# An antibody Fv against the sheet and loops of RelE

The surface this Fv covered was a stretch of β-sheet, together with the loops around it and the start of a helix, and it mixed exposed hydrophobic side chains with charged ones. It belongs to RelE from Actinomycetes, the mRNA-degrading endonuclease of a RelBE toxin-antitoxin system. All the structures and outcomes described here came from computation, and none was measured at the bench.

Target: MSESRTSGPYRVVLSSAAVRSLHKVPPRIAEALVTFAFVALADNPQRRGKRLVAEFAGLWSARRGDYRIIYEIDDEVRVVGIVRVAHRSEAYRAP

Starting Fv: VH: QVQLVQSGAEVKKPGSSVKVSCKVSGGTLSREIINWVRQAPGQGLEWMGRIVLSSGTANYAQKFQGRVTITADESTSTAYMELSSLRSEDTAVYYCARGDEMGNFDIWGQGTMVTVSS VL: DIQMTQSPSSLSASVGDRVTITCQASQDFSFAYNWYQHKPGKAPNLLISDVSTLLTGVPSRFSGSGSGTHFTFTISSLQPEDIATYYCQHTRLSGYTTFGQGTKLEIK

Structure prediction before any mutation:
């Protein structure tokens, strides 16, 4: 079974909350996180992160250095929704 | 232009089931996501579940898990919502709505009144 | 489950008034926050997508704002045709959504 680029990339979308959280990180870090989302997560979001459990069930987390990208995957329509980005010390706290 | 046309009003007895249809016309049907939302008299909107028409994969609100079944017939571009073990509090207008990739419900059916009475 | 608490539950205002409705989410894990208008005898109508984006054809007197878990919907100058119940909604891409309880808006 192929999990390759021949299946086509996922479409990546940013929520308003994700955009706001990106404004809270250093600009060069924000640029790297966006590139990772639109390239790596678009290519294979299941491989690049881990499913979350408990009160975060249904969400995924991917690591880029000291930062985490929290996202959802809709496999039926091949969309990745970026919910927020945060420093690892704050990524899993309720607001 | 996409339109959602629902089946007509129904009157049902407690303990029975109802099945409401929602026909999608005028759109690209292979990626349509159809949601079901109800509103009881004097109450707000309540999401029940959704289905992707092309795959037939459905997801349900926890409150309705076990009582609602959402299905689709891709060949007729029609989604169905069946609610079983009806009670008087299930009296409501039932809507279908198209969800886009962002989770917006941008196109709605006209609504189907379901009345549950003895 | 994310709960959406909307206030006020009802409100009465005069034509030309500024009207404000608020919505609070129990958690900040939603993908988007939307606003709907629902008139008696009609289907709900999406007005605002993702906090502040007006859909095409929606009059400019409608606006939305907010961040975190607190969101505001505003009608800058109420018109007679704005009589309706208004709902906030949170979304998640692959599943669940919840509506607020609604705000019934009437003209004095």
């Amino acid at each position: 079974m192929s999990e390759s680029r021949t299946s086509g990339p996922y479409r990546v979308v940013l929520s308003s909350a994700a955009v706001r959280s990106l404004h809270k990180v250093p600009p060069r870090i924000a640029e790297a996180l966006v590139t990772f989302a639109f390239v790596a997560l678009a290519d294979n979001p299941q491989r690049r992160g881990k499913r979350l459990v408990a009160e975060f069930a249904g969400l995924w987390s991917a690591r880029r250095g000291d930062y985490r990208i929290i996202y959802e995957i809709d496999d039926e329509v091949r969309v990745v929704g970026i919910v927020r980005v945060a420093h690892r010390s704050e990524a899993y706290r309720a607001p | 232009q996409v339109q959602l046309v629902q089946s007509g009003a129904e009157v049902k007895k407690p303990g029975s089931s109802v099945k409401v249809s929602c026909k999608v016309s005028g759109g690209t049907l292979s990626r349509e996501i159809i949601n079901w939302v109800r509103q009881a008299p004097g109450q707000g909107l309540e999401w029940m579940g959704r289905i992707v028409l092309s795959s037939g994969t459905a997801n349900y609100a926890q409150k309705f898990q076990g009582r609602v079944t959402i299905t689709a017939d891709e060949s007729t571009s029609t989604a169905y919502m069946e609610l079983s073990s009806l009670r008087s509090e299930d009296t409501a207008v039932y809507y279908c709505a198209r969800g886009d990739e962002m989770g917006n419900f941008d196109i709605w059916g006209q609504g189907t009144m379901v009345t549950v009475s003895s | 489950d994310i709960q959406m608490t909307q206030s006020p539950s009802s409100l009465s205002a005069s034509v030309g008034d500024r009207v404000t409705i608020t919505c609070q989410a129990s958690q900040d894990f939603s993908f988007a926050y939307n606003w709907y208008q629902h008139k008696p005898g009609k289907a709900p109508n999406l007005l605002i997508s993702d906090v502040s984006t007006l859909l095409t054809g929606v009059p400019s007197r409608f606006s939305g704002s907010g961040s975190g878990t607190h969101f505001t919907f505003t009608i800058s100058s109420l018109q007679p045709e704005d009589i309706a119940t208004y709902y906030c909604q949170h979304t998640r891409l692959s599943g669940y959504t919840t509506f607020g309880q609604g705000t019934k808006l009437e003209i004095k």

Numbering runs sequentially along each chain rather than following an antibody scheme. Binder residues are marked VH or VL, and unmarked residues are the target's.

In the starting model, VH Arg50 formed a salt bridge with Asp74, VH Glu101 with Arg11, and VL Arg92 with Glu72. VL Phe31 lay across the strands near Val13, VL Asp50 hydrogen-bonded to Ser16, and VL Phe29 rested against Phe56, Leu59 and Arg84. Each candidate was built on the best design so far, the working design, and compared with it.

## CDR-H1 and CDR-L1

With VH S30R, the first candidate was predicted to grip the target about as well as the starting Fv. Neither serine nor arginine made a steady contact from this CDR-H1 position, so the added charge apparently had no partner. VH Ile33 also lost its packing on Val77, at no evident cost. The substitution was not kept.

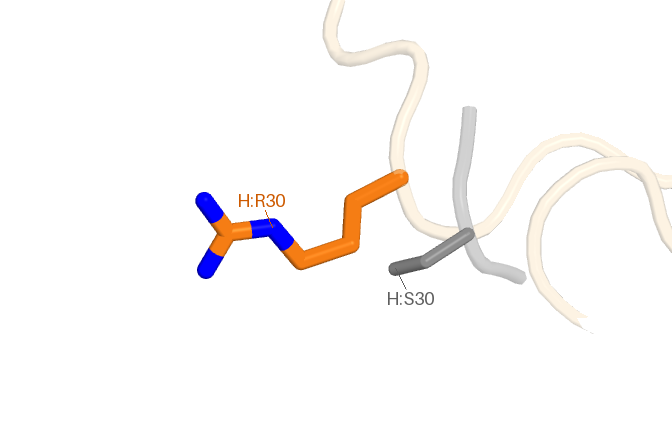
VH S30R, with no target residue near enough to draw; in the close-ups, old side chains are gray, new ones orange and target residues blue. Each close-up shows one of several predicted models, with close polar atoms joined by dashes; the text counts only contacts that most of the models share.

VL D28T brought no appreciable change in predicted affinity. The aspartate had packed against Pro95 at the target's C-terminus, and threonine reached Ala94 as well. VL Phe29 picked up Val83, while VH Ser55 lost its hydrogen bond to Glu76. These small shifts may have cancelled, and the starting Fv remained the working design.

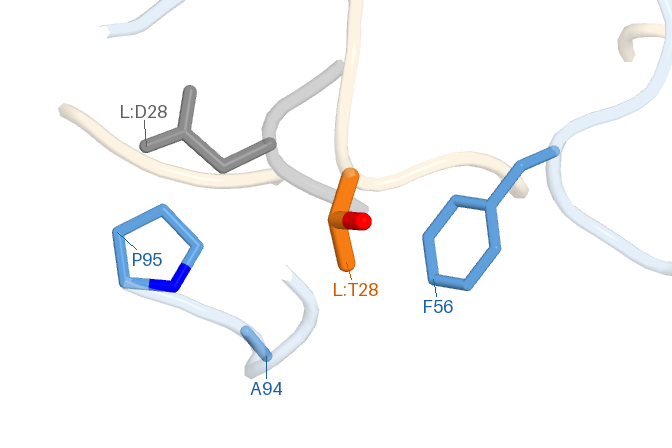
VL D28T with Phe56, Ala94 and Pro95.

With VH R31Y, VL F29T and VL G95M together, the modelled hold tightened. VH Tyr31 packed on Val77, which the arginine had only grazed. VL Thr29 kept Phe56 and Leu59 but gave up Arg84, which now hydrogen-bonded to the backbone of VL Asp28. VL Met95, like the glycine, had no steady contact in this model. A smaller residue at VL 29 may have let the loop settle, but the credit cannot be divided. All three were carried forward.

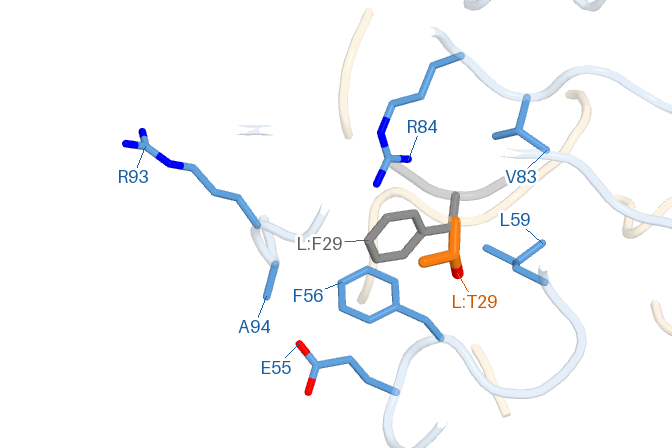
VL F29T among nearby target residues, including Phe56, Leu59 and Arg84.

The candidate with VH Y31N, VH D106G, VL T29M and VL M95G was predicted to grip less well. VH Asn31 still packed on Val77 and VL Met29 on Phe56 and Leu59, while the other two positions had no steady contact before or after. The contacts therefore did not explain the loss. The set was discarded.

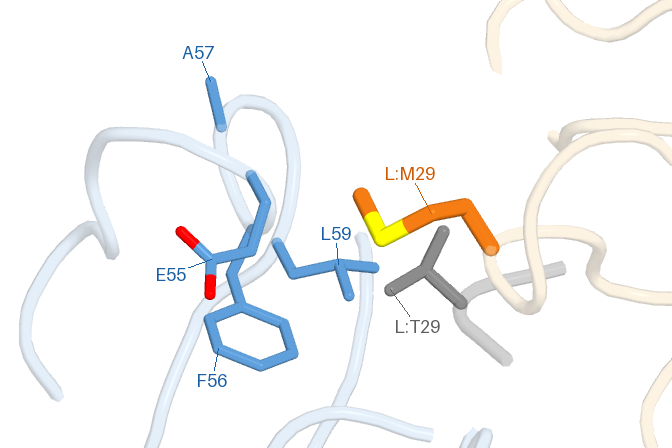
VL T29M with Glu55, Phe56, Ala57 and Leu59.

## CDR-L2 and CDR-L3

VH Y31H, VL D50S, VL V51I and VL R92M together gave a large loss in predicted affinity, and the Fv could no longer be placed reliably. VL Asp50 had hydrogen-bonded to both the side chain and backbone of Ser16, and serine is shorter and uncharged. Methionine could not reproduce the salt bridge from VL Arg92 to Glu72. VH Tyr31 had packed on Val77, and VL Val51 had only brushed Ser16. No single cause could be identified, and none of the four was kept.

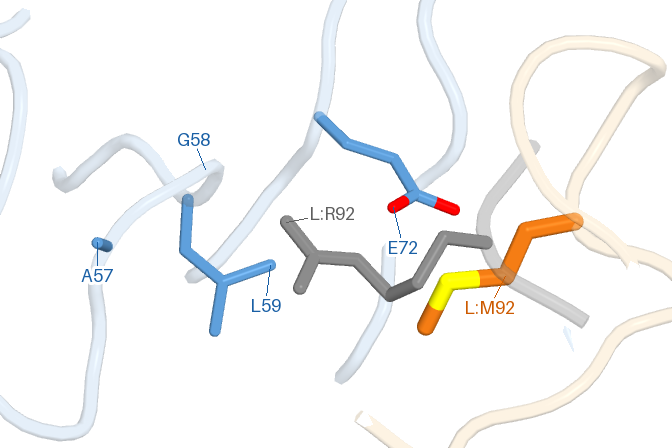
VL R92M with Ala57, Gly58, Leu59 and Glu72.

With VH S30N, VH V52D, VL D50F and VL S94Y, the computed hold loosened greatly, again leaving no trustworthy pose. A phenyl ring cannot accept the hydrogen bonds from Ser16. VH Val52 had been packing on Val77, and aspartate would bring a negative charge to that hydrophobic contact, near Glu76. Tyrosine added bulk where VL Ser94 had just reached Asp74, whereas VH Ser30 had no steady partner. Any of the first three problems could have contributed, and the set was dropped.

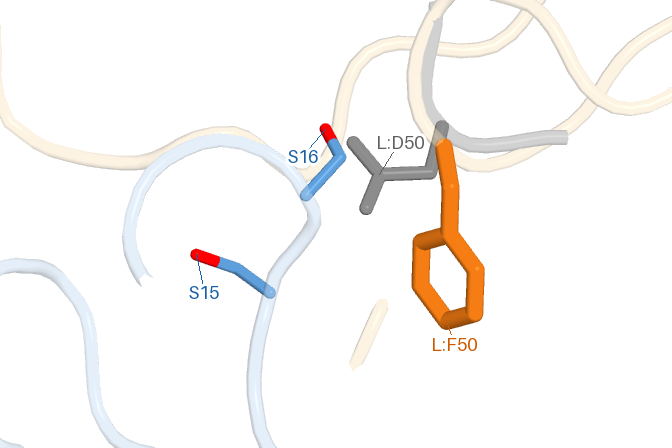
VL D50F, laid onto the earlier design's pose, with Ser15 and Ser16.

## Around Asp74 and Glu76

With VH T57S alone, the Fv was predicted to grip the target better. The CDR-H2 threonine had packed against Glu76 and hydrogen-bonded to it, while serine kept only the packing. The contacts do not account for the gain, although removing a methyl group may have eased the fit against this loop. This candidate became the working design.

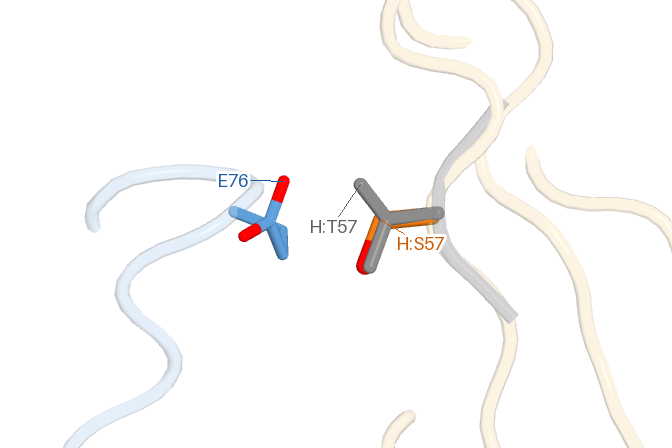
VH T57S beside Glu76.

VL M95K lowered the predicted affinity. In the working design, this CDR-L3 methionine now packed on Ile73 and Asp74. Lysine kept only Asp74 and formed no salt bridge with it. VL Arg92 also lost a hydrogen bond to the Gly58 backbone, though VH Tyr31 regained packing on Val77. Even beside an acidic residue, the position seemed better served by a nonpolar chain that could reach Ile73, so methionine stayed.

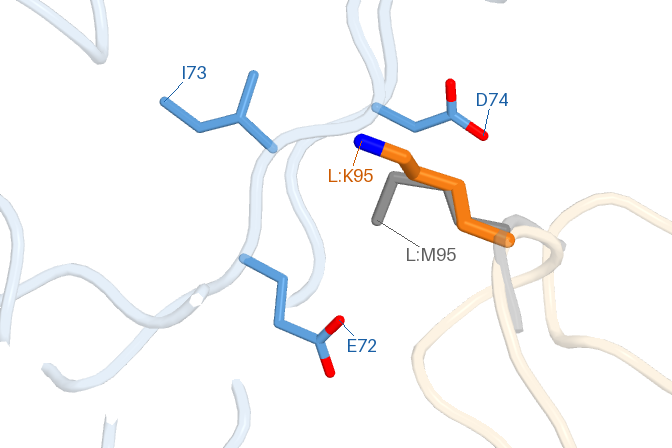
VL M95K with Glu72, Ile73 and Asp74.

With VH R50K, the modelled hold loosened sharply. The CDR-H2 arginine had formed a salt bridge with Asp74, whereas lysine made no steady contact at all. Since the charge was conserved, the likely explanation is geometry: arginine reaches farther, and its flat guanidinium group can offer a carboxylate two hydrogen bonds. Arginine was retained.

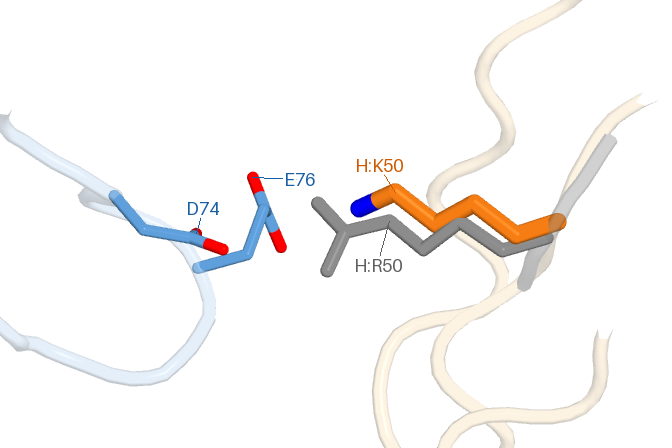
VH R50K with Asp74 and Glu76.

## The rim of the interface

The combination of VH I33V, VH D106G, VL D28T and VL L55Q was predicted to grip better. VH Val33 drew back from Val77, where VH Tyr31 gained packing. VL Thr28 kept Pro95 but lacked the backbone hydrogen bond to Arg84. Neither VH 106 nor VL 55 had a steady contact before or after.

The contacts offered no clear reason for the gain. VL D28T had been neutral alone in the starting Fv, and VH D106G had been part of a losing set, so the effect may have depended on context or on the other substitutions. All four entered the working design.

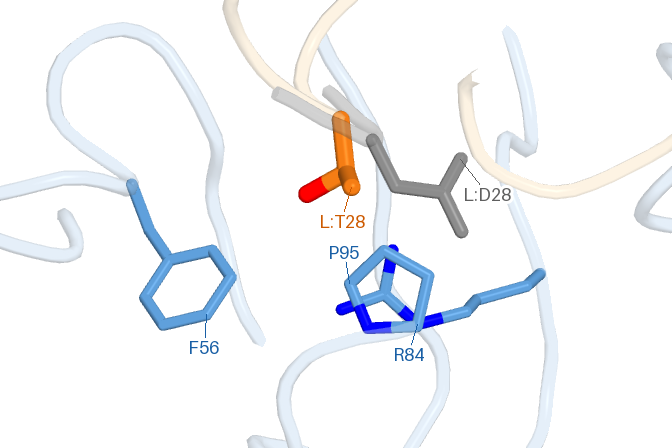
VL D28T with Phe56, Arg84 and Pro95.

VL V51L left the predicted affinity essentially unchanged. The CDR-L2 valine had skimmed Ser16, and leucine skimmed both Ser16 and Arg20 in the helix. Such glancing contacts probably buried too little surface to matter, and valine stayed.

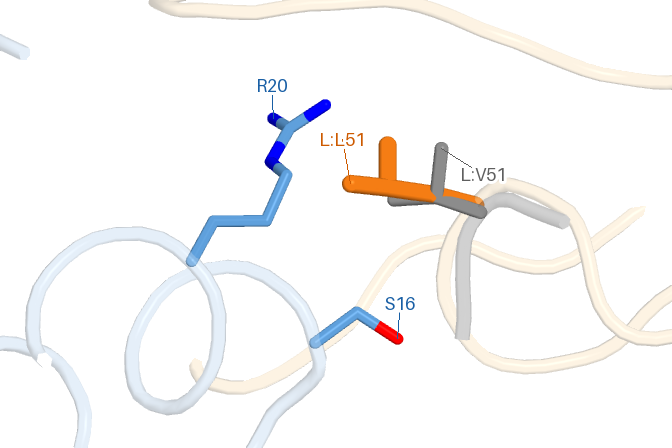
VL V51L beside Ser16 and Arg20.

## The strands and their flanking loops

With VL T28L, F31W, D50T and L93K, the computed hold weakened greatly, and no dependable pose emerged. VL Phe31 had covered Val13, Leu14, Ser15 and Gly81, where tryptophan may have been too large. Lysine put a charge where VL Leu93 had packed on Glu72, Val79 and Gly81. The set also replaced the VL Asp50 carboxylate at Ser16 and the VL Thr28 side chain at Pro95. These effects could not be separated, and the candidate was set aside.

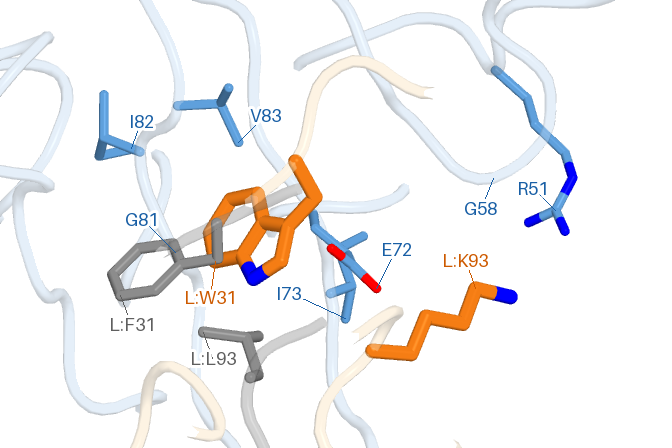
VL F31W and L93K with target residues including Glu72, Ile73, Gly81 and Val83.

With VH V52F, VH S57T and VL F31T, the Fv was predicted to grip far worse, and its placement was uncertain. Threonine could hardly cover the patch that the VL Phe31 ring had spanned, and phenylalanine may have crowded Val77 where VH Val52 had fitted. VH S57T also undid the earlier gain beside Glu76. The working design stood.

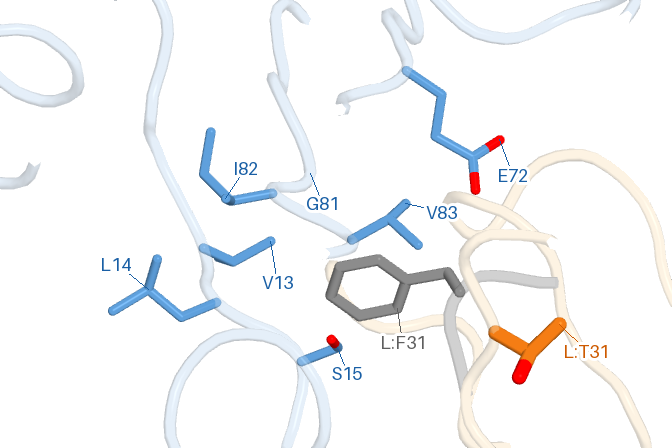
VL F31T, laid onto the earlier design's pose, with target residues including Val13, Leu14, Ser15 and Gly81.

VH Y31R, a return to the starting residue, made no real difference to predicted affinity. Arginine packed on Val77 as tyrosine had and added a hydrogen bond to its backbone, but it also came close to the like charge of Arg78. The two effects may have offset each other. Tyrosine was kept, although its ring was evidently dispensable in this background.

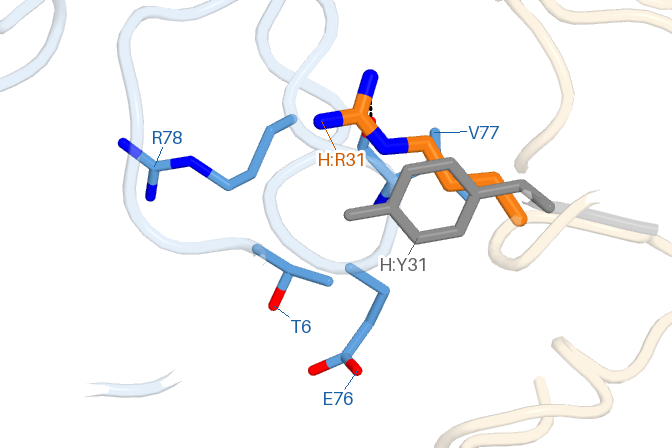
VH Y31R with Thr6, Glu76, Val77 and Arg78.

With VH V52A, VL F31Y, VL D50Q and VL S94N, the predicted hold loosened markedly, and no pose could be trusted. Alanine offered Val77 less surface than VH Val52 had, and tyrosine added a hydroxyl over the strands. Glutamine replaced the carboxylate at Ser16 with a longer, neutral group, and asparagine replaced the VL Ser94 hydroxyl, by now hydrogen-bonded to Asp74. With four contacts altered at once, the cause remained open, and nothing was kept.

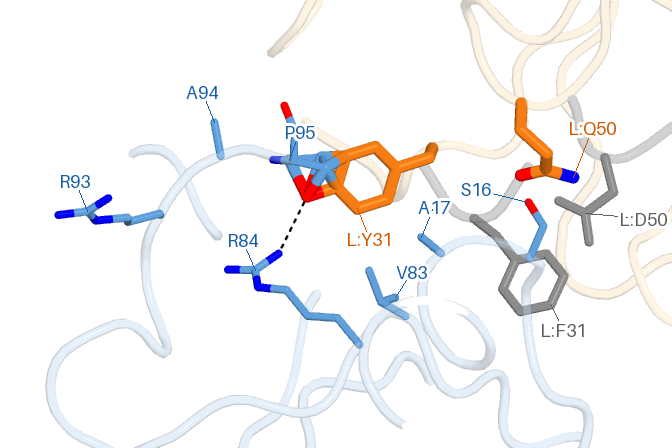
VL F31Y and D50Q with target residues including Ser16, Ala17, Val83 and Arg84.

The candidate with VH Y31F, VL T29G and VL F31Y was predicted to grip far less well. VH Phe31 still packed on Val77, but VL Gly29 lost Phe56 and only grazed Leu59 and Glu72. VL Tyr31 kept Ser15 and Gly81 and gained a hydrogen bond to the Ser15 backbone, yet lost Val13 and Leu14. The missing hydrophobic packing at the two CDR-L1 positions was the likeliest cause. The set was discarded.

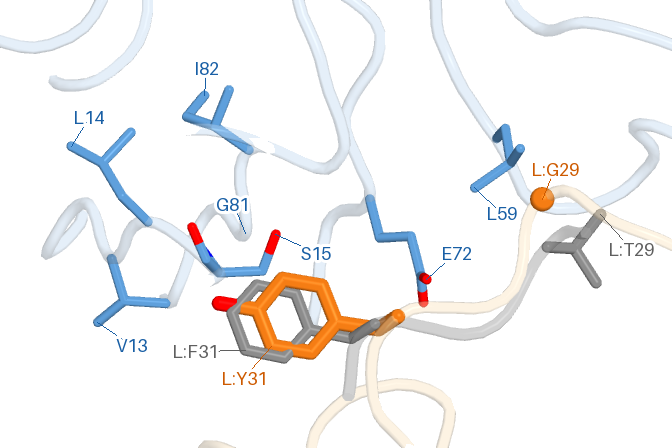
VL F31Y and T29G with target residues including Val13, Leu14, Ser15 and Leu59.

## CDR-L3 beside Glu72 and Asp74

VL S94D alone caused a large loss in predicted affinity, with no reliable pose remaining. The serine hydroxyl had hydrogen-bonded to Asp74. Aspartate cannot normally donate that bond and would probably be repelled by Asp74 and nearby Glu72. Tyrosine and asparagine had also appeared here in losing sets, so size may have mattered as well as charge. Serine was retained.

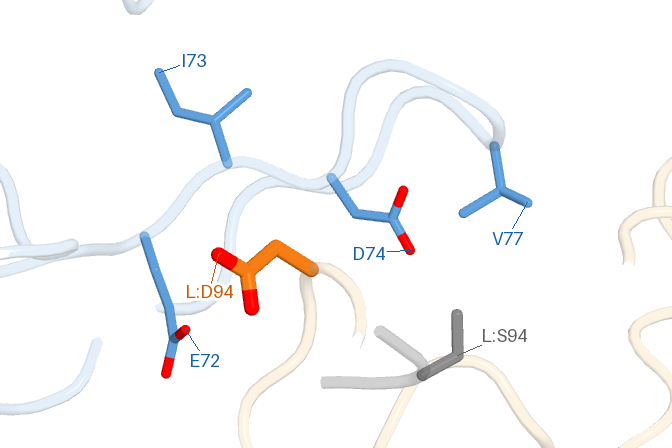
VL S94D, laid onto the earlier design's pose, with Glu72, Ile73, Asp74 and Val77.

With VL R92N, the modelled hold was about the same. Arginine had packed on Glu72, formed a salt bridge with it and hydrogen-bonded to the Gly58 backbone. Asparagine simply hydrogen-bonded to Glu72, which suggests that a neutral polar partner was enough here, in contrast to the strict requirement at VH 50. The substitution was not carried forward.

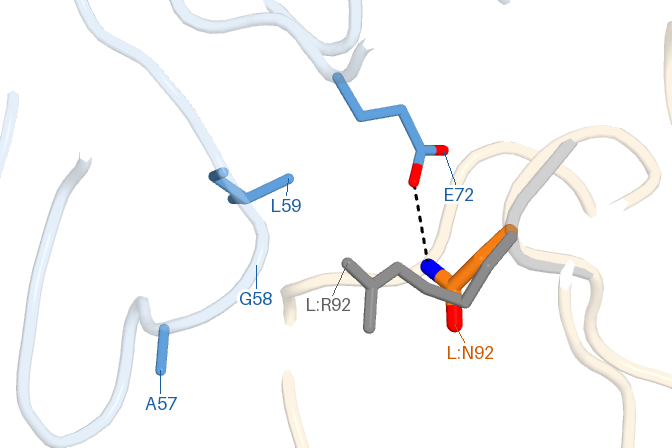
VL R92N with Ala57, Gly58, Leu59 and Glu72.

## What this surface asks of a binder

The best design overall carried VH R31Y, I33V, T57S and D106G, with VL D28T, F29T, L55Q and G95M. It was predicted to bind far better than the starting Fv, with a confidently modelled interface.

Final Fv: VH: QVQLVQSGAEVKKPGSSVKVSCKVSGGTLSYEVINWVRQAPGQGLEWMGRIVLSSGSANYAQKFQGRVTITADESTSTAYMELSSLRSEDTAVYYCARGDEMGNFGIWGQGTMVTVSS VL: DIQMTQSPSSLSASVGDRVTITCQASQTTSFAYNWYQHKPGKAPNLLISDVSTLQTGVPSRFSGSGSGTHFTFTISSLQPEDIATYYCQHTRLSMYTTFGQGTKLEIK

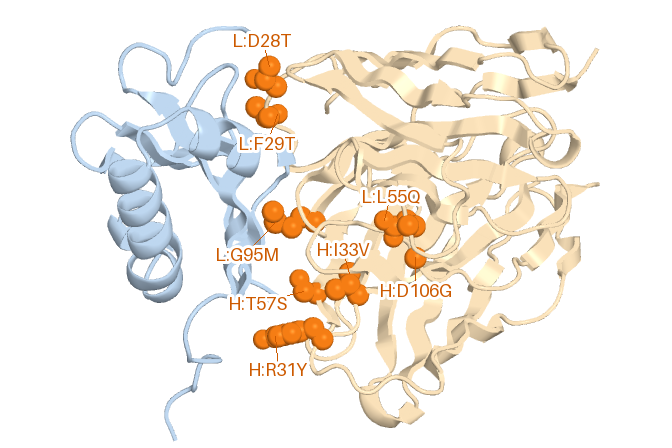
The whole final complex, with the target in pale blue, the binder in pale orange and side chains that differ from the start as orange spheres.

The clearest preferences, from single substitutions, lay around Asp74. The predictions favored arginine at VH 50 for the salt bridge, serine at VL 94 for the hydrogen bond, and methionine at VL 95 to pack on Ile73. Next to Glu76, they favored serine over threonine at VH 57.

They also favored phenylalanine at VL 31 over the strands and aspartate at VL 50 against Ser16. Every candidate that replaced either fared far worse, though always with other substitutions present. Similar but thinner evidence supported valine at VH 52 against Val77, leucine at VL 93 against Val79, and threonine at VL 29 against Phe56 and Leu59. VH Glu101 on Arg11, VH Met102 on Val13 and VH Ser55 on Glu76 also contributed contacts but were never varied.

There was more freedom at VH 30 and 31 and at VL 28, 51 and 92, where single substitutions changed little. The predictions argued against an acid facing Asp74, lysine at VH 50 or VL 95, and, less directly, giving up hydrophobic packing in CDR-L1 for an extra hydrogen bond.